The target is a lipocalin family protein from Pontibacter, possibly a single domain of it. The binder, a nanobody, meets a largely hydrophobic site made of loops and neighboring strand and helix residues.

Target sequence: MKLTTIRSLLFALSILSFLTSCEKDEEDSELSRTELLTAETWNGDRILIGGQDAADYPGAANLVPDPKSLRITFNTDGTFTGQYTQNGQTIPASGNWELSEDEQTITGDFFGLASEAEIETLTTSNLNLTTTVQLPNFPFPLPAELRLVR

Starting nanobody: QVQLVESGGGPVEAGGSLRLSCAASGRTDDIYLMAWFRQAPGKEREFLSVLFRLSPRASIADSVKGRFTMSRDPAKITVYLQMNGLKPEDTAVYYCAALSPEGLGLTDIRVEDFDWGQGTQVTVSS

The two are predicted to dock like this:
């Protein structure tokens, strides 16, 4: 069925509807946020602190991992695996991840920097996460961004 | 060094609004961020908001998100704190702060490395 036609209609009324063909679709077709996240491993590109590339801060290697070393794979069973290099040491990581009910945030472990992040961008090739990091003596949490690609 | 002068405080009734200003002078070209804090009687100083030189948007503390916003003028040497829906609990001295890092790494920066204004009193009556 049908559907075509009538009614929808439109309807109605409207008319003619019908339309027309072809096209499909899709549907469904857009990938869900889970499907995008889990499709393959994400690779790090940049880490920003306060809107500035972390590498531009003196002593950055003691603050954050090497941005290009970040790797994380989200599995459909709710686990993740990954690794990163900091101070010349490659550190493996694994654990559980979860999207929030509105799918705007992810909980997990983000390279030792944060356990929760907001998804600013998610496409087939880009994952940009925003969060905050608290440095030991700094008087407030610093805004941070992880930019990942694939 | 940077000199900071806050203004715009004063008495206000609950539910009201105030706009605080902080004008910076001195070596302003090296300012990396400007921030607002407040200190209520008997409490520790509380972070409210920050603007980094390279960021177009302020970060706002959760405790005042939705009521307070921070902005800067086009020259980026004056910042503002717009405070709406004021409550008696917002009564405090409000301080402007600026950081010019001078080669310090982020892990070495402490609250004493900031330049601070003298503060402006906000008093919210019931």
């Amino acid at each position: 069925m049908k559907l075509t036609t009538i009614r929808s209609l439109l309807f109605a009324l409207s008319i003619l509807s019908f339309l027309t063909s072809c096209e499909k679709d899709e549907e469904d077709s857009e990938l869900s946020r889970t499907e995008l996240l889990t499709a393959e491993t994400w690779n790090g590109d940049r880490i920003l602190i306060g809107g500035q590339d972390a590498a531009d801060y003196p002593g950055a290697a003691n603050l954050v991992p090497d941005p290009k070393s970040l790797r994380i794979t989200f599995n459909t069973d709710g686990t993740f695996t990954g690794q990163y290099t900091q101070n010349g040491q490659t550190i493996p990581a694994s654990g559980n991840w979860e999207l929030s009910e509105d799918e705007q945030t992810i909980t997990g472990d983000f390279f030792g920097l944060a356990s929760e992040a907001e998804i600013e961008t998610l496409t087939t090739s880009n994952l940009n996460l925003t969060t905050t990091v608290q440095l030991p003596n700094f008087p407030f949490p610093l805004p941070a961004e992880l930019r990942l690609v694939r | 060094q940077v000199q900071l002068v806050e203004s715009g405080g004063g008495p206000v009734e609950a539910g009201g609004s105030l706009r605080l200003s902080c004008a910076a002078s001195g070596r302003t070209d090296d300012i990396y961020l400007m921030a607002w804090f407040r200190q209520a009687p008997g409490k520790e100083r509380e972070f409210l908001s920050v603007l980094f030189r390279l960021s177009p948007r302020a970060s706002i503390a959760d405790s005042v998100k939705g009521r307070f916003t921070m902005s800067r003028d086009p020259a980026k040497i004056t910042v503002y704190l717009q405070m709406n829906g004021l409550k008696p609990e917002d009564t405090a001295v409000y301080y402007c702060a600026a950081l010019s890092p001078e080669g310090l790494g982020l892990t070495d920066i402490r609250v004493e490395d900031f330049d601070w204004g003298q503060g402006t009193q906000v008093t919210v009556s019931s």

Numbering runs sequentially along each chain rather than by an antibody scheme. All structures and outcomes here are computed predictions, untested by experiment. The baseline is the best design so far, and every swap is in the nanobody.

## Design 1: G105F/F114L

In CDR3, G105 grazes target P58, while F114 rests on target F138, P139 and F140. The variant is predicted to be a worse binder than the baseline. F105 packs on target P58, but L114 only brushes target F140. Lost aromatic packing may outweigh the gain.

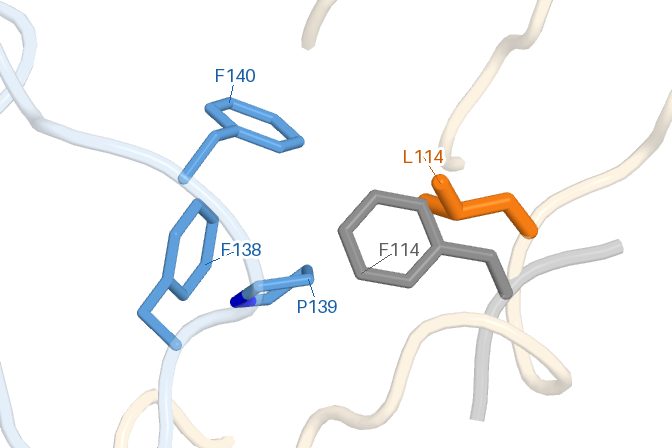
F114L beside target F138, P139 and F140, with the old side chain gray, the new one orange and target residues blue. Only one of the repeated predictions is pictured each time, with dashes for its possible hydrogen bonds; the text goes by what most predictions agree on, which may be fewer bonds.

## Design 2: F52I/F114E

F52 in CDR2 sits against target G50, L142 and P143, and F114 against target F138 through F140. The pair greatly weakens predicted affinity. No reliable pose emerges. Removing two rings and placing a charge beside a nonpolar loop are both plausible causes.

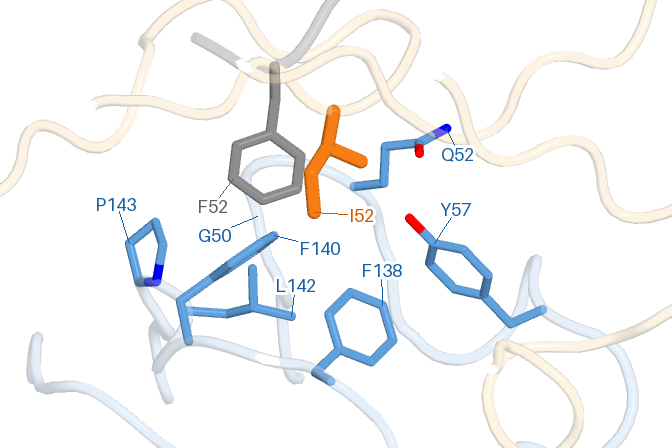
F52I with target G50, L142, P143 and nearby residues.

## Design 3: P101V/I109V

In CDR3, P101 has no steady contact and I109 leans on target F138. With these swaps, the modelled complex is tighter, and this becomes the baseline. V101 stays off the target. V109 packs on target F138 and P139 and forms a backbone-to-backbone hydrogen bond with target N137. The smaller side chain may let the backbones approach, though V101 could contribute indirectly.

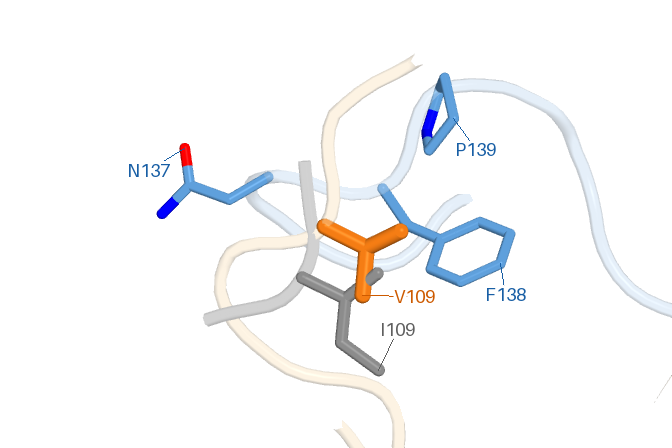
I109V with target N137, F138 and P139.

## Design 4: L54N/V111L

L54 in CDR2 touches target Q52, and V111 in CDR3 touches target P139. The variant is a better predicted binder, so both swaps carry forward. N54 only skims target G50 and Q52, while L111 stays on target P139. The contacts do not explain the gain.

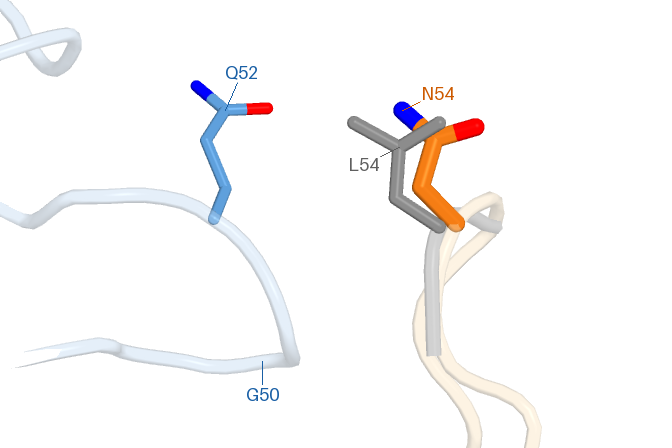
L54N near target G50 and Q52.

## Design 5: L106V/D108N

In the baseline's CDR3, L106 nestles among target I49, Y57, L135, F138 and L142. D108 holds target N137 through a backbone pairing and a second hydrogen bond. These swaps sharply lower predicted affinity. V106 finds no steady contact, and N108 hardly reaches target N137. Valine is probably too short for the hydrophobic cluster, but the lost bonds may matter too.

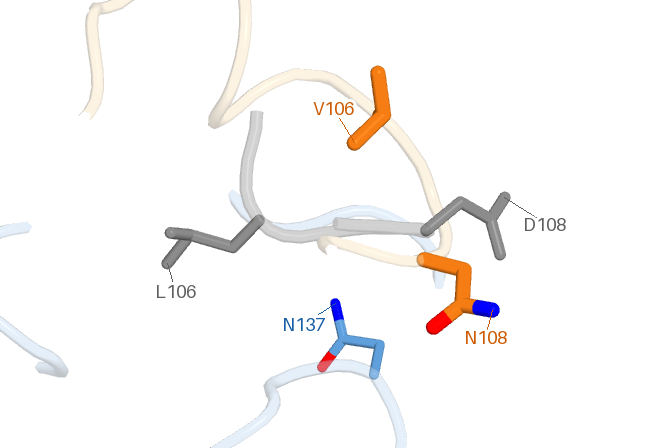
L106V/D108N near target N137, with the old binder laid onto the new pose.

## Design 6: G105L/D108N

G105 lies lightly against target P58, and D108 bonds to target N137. Once both are swapped, the computed complex is much weaker. L105 makes no lasting contact, N108 again loses the bonds, and L106 leaves target I49, Y57 and L135. Either swap could be distorting CDR3, since neither is tested alone.

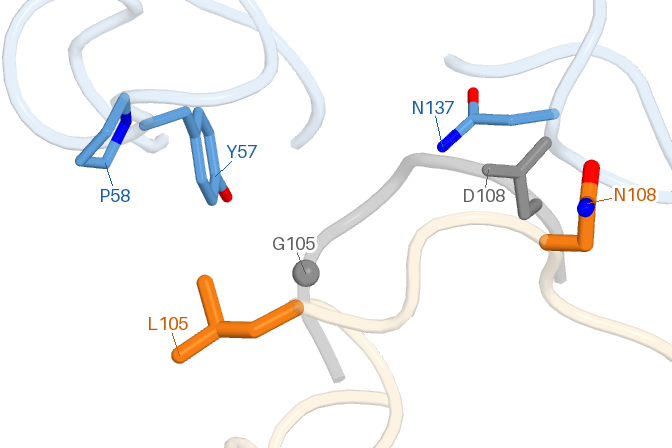
D108N/G105L with target Y57, P58 and N137.

## Design 7: L33A/T107D

L33 in CDR1 brushes target F138 and F140, while T107 in CDR3 packs on target L63. The variant is predicted to bind far worse than the baseline. A33 loses touch. D107 keeps target L63 and gains a backbone hydrogen bond to target N137, but D108 loses a bond there and L106 leaves target L142. A carboxylate beside a leucine may unsettle the loop.

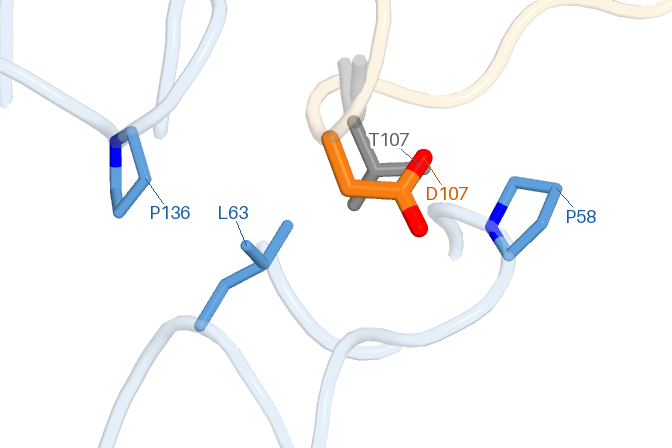
T107D with target P58, L63 and P136.

## Design 8: S55Y/D108W

S55 in CDR2 just reaches target G50 and G51, and D108 bonds to target N137. The swaps cut predicted affinity heavily. Y55 packs on target G51 and P143, and W108 on target P136 and N137. However, the hydrogen bonds at 108 vanish, and L106 leaves target I49 and Y57. The added bulk seems to displace more useful contacts.

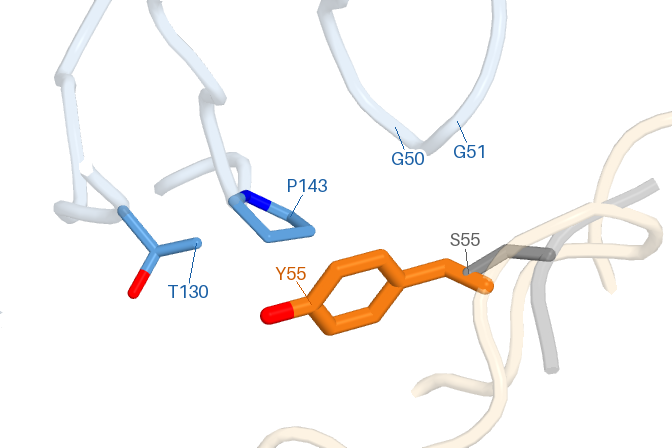
S55Y with target G50, G51, T130 and P143.

## Design 9: R53W/S55T

In CDR2, R53 has no steady partner and S55 grazes target G50 and G51. With this pair, the predicted complex is tighter, making it the new baseline. W53 stays clear of the target. T55 packs on both glycines and hydrogen-bonds to the backbone of target G50. Nanobody R57 gains packing on that glycine and a salt bridge with target E145. Threonine's methyl and hydroxyl plausibly suit the exposed backbone, although W53 may help indirectly.

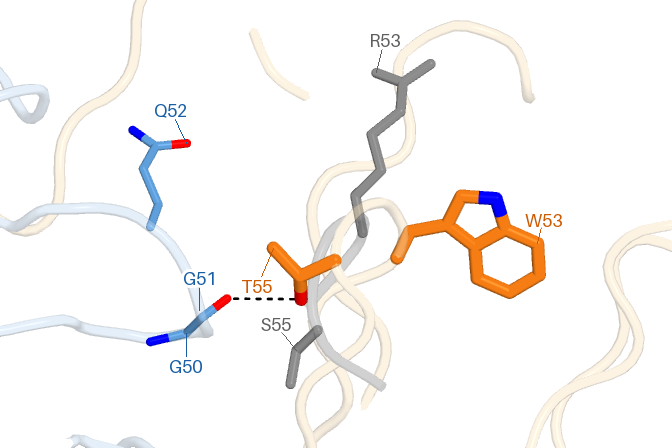
S55T/R53W with target G50, G51 and Q52.

## Design 10: T55S/S59E

T55 lies on the target's glycine pair and bonds to its backbone, while S59, also in CDR2, packs on target P143. The variant is a far worse predicted binder. The pose shifts, both new residues make only glancing contact, and L106 leaves target I49. Serine may need the missing methyl to seat its hydroxyl, and glutamate likely suits the proline surface poorly.

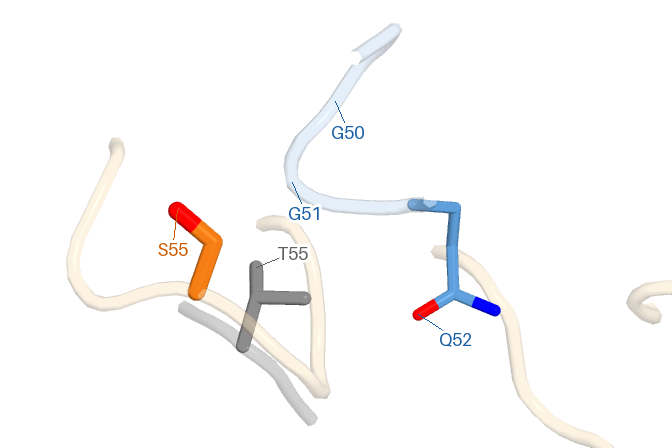
T55S with target G50, G51 and Q52.

## Design 11: F52Y/G105F

F52 covers target G50, L142 and P143, and G105 skims target P58. Together the swaps strongly weaken modelled affinity. Y52 hydrogen-bonds to the backbone of target P141, and F105 spreads over target I49, Q52, A54, Y57 and A60. But the pose moves, and T55 loses its bond to target G50. The new contacts apparently come at the cost of the earlier fit.

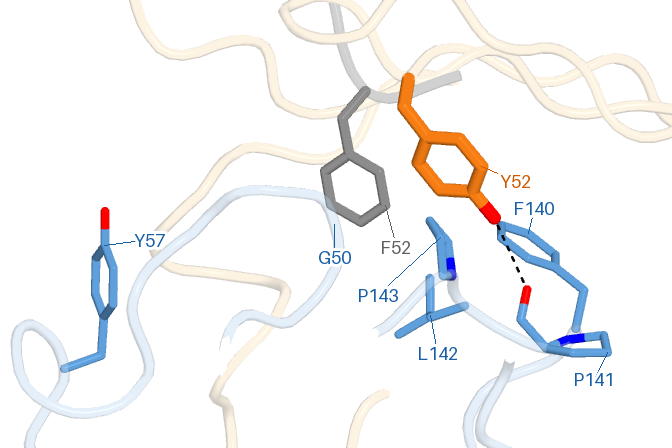
F52Y with target G50, P141, L142, P143 and nearby residues.

## Design 12: T55L/L106I

T55 bonds to target G50, and L106 fills the cluster around target I49 and L135. When both change, the complex is predicted to be much weaker. I106 keeps the same partners. L55 still packs on the glycines but has no hydroxyl to bond with, and nanobody R57 loses its salt bridge with target E145. These polar losses point toward T55L, though isoleucine's different shape may also cost something.

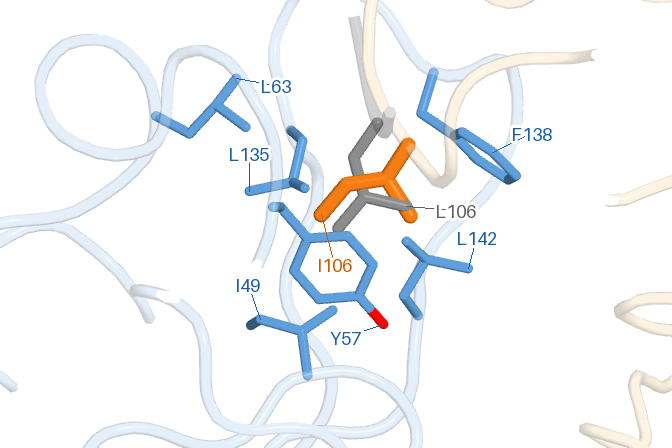
L106I with target I49, Y57, L63, L135, F138 and L142.

## Design 13: F52K/V109A

F52 lies on target G50, L142 and P143. V109 packs on target F138 and P139 and pairs with the backbone of target N137. The variant is expected to bind far worse than the baseline. Its placement is too uncertain to read contacts from. Lysine brings charge to a nonpolar patch and alanine removes packing, so either could be responsible.

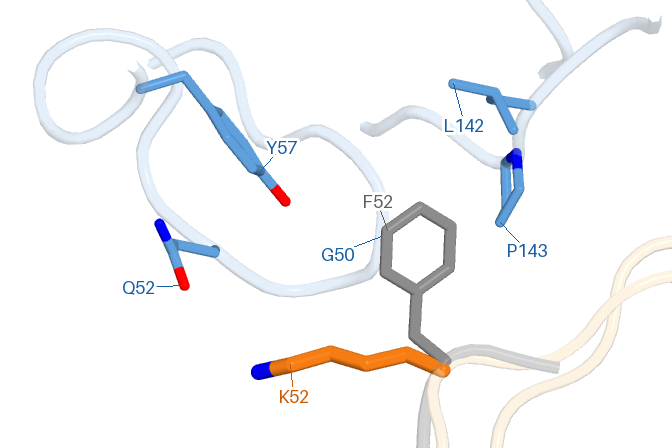
F52K with target G50, L142 and P143, the variant laid onto the earlier design's pose.

## Design 14: V50Y/L106A

Nanobody V50 in CDR2 touches target F140, and L106 occupies the hydrophobic cluster. The swaps greatly reduce predicted affinity. Again there is no dependable pose. Tyrosine may crowd target F140, while alanine, like valine earlier, is probably too short at 106.

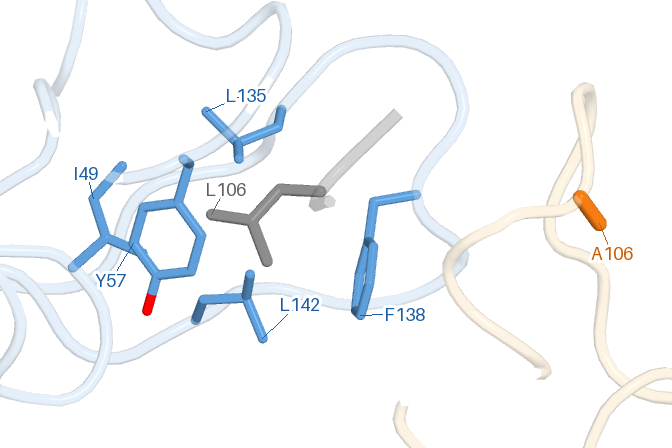
L106A with target I49, Y57, L135, F138 and L142, the variant laid onto the earlier design's pose.

## Design 15: V109S/F114L

V109 holds target N137 through P139, and F114 now packs on target F140 alone. With these swaps, the modelled complex is far weaker. S109 keeps only target F138, L114 has no steady contact, and both 108 and 109 lose their backbone bonds to target N137. Nonpolar packing at these positions may be what holds the backbones together.

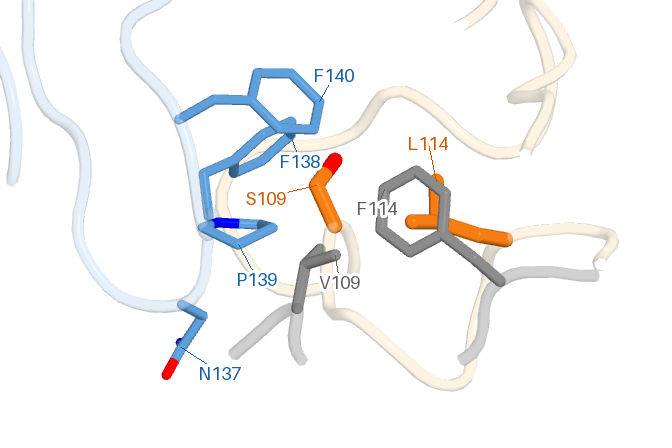
V109S/F114L with target N137, F138, P139 and F140.

## The final nanobody

Design 9 is the best overall, carrying R53W/L54N/S55T/P101V/I109V/V111L. It is predicted to bind far better than the starting nanobody, with a confidently modelled interface.

Final sequence: QVQLVESGGGPVEAGGSLRLSCAASGRTDDIYLMAWFRQAPGKEREFLSVLFWNTPRASIADSVKGRFTMSRDPAKITVYLQMNGLKPEDTAVYYCAALSVEGLGLTDVRLEDFDWGQGTQVTVSS

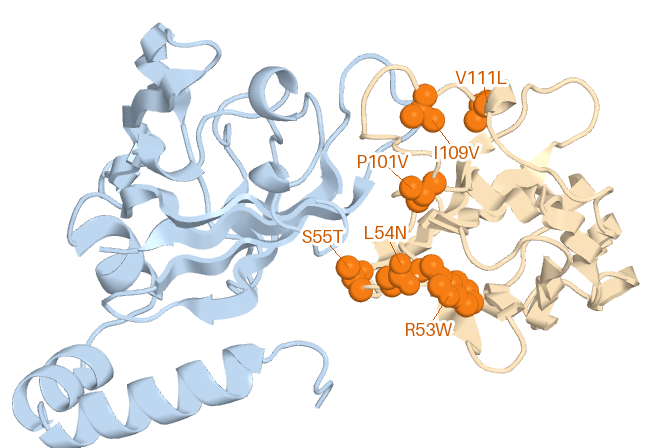
The final complex, with the target pale blue, the nanobody pale orange and side chains that differ from the start as orange spheres.

## What this target wants

Because swaps come in pairs, single-position preferences are inferences. The predictions favor a hydrophobic core: leucine at nanobody 106 among target I49, Y57, L135, F138 and L142, and phenylalanine at nanobody 52 over target G50, L142 and P143. Nanobody V50, F114 and framework residues F37 and F47 surround target F140, while nanobody V109 and L111 cover target P139.

Around that core, they favor a few well-placed polar links. Nanobody D108 and V109 pair with the backbone of target N137, and T55 bonds to the backbone of target G50. Nanobody R57 bridges to target E145, despite lying near the like charge of target R147.

They disfavor designs that shorten 106, replace F52, F114 or D108, enlarge G105, or put charge against the nonpolar surfaces. Extra contacts from a large side chain appear to be a poor trade when they displace these anchors.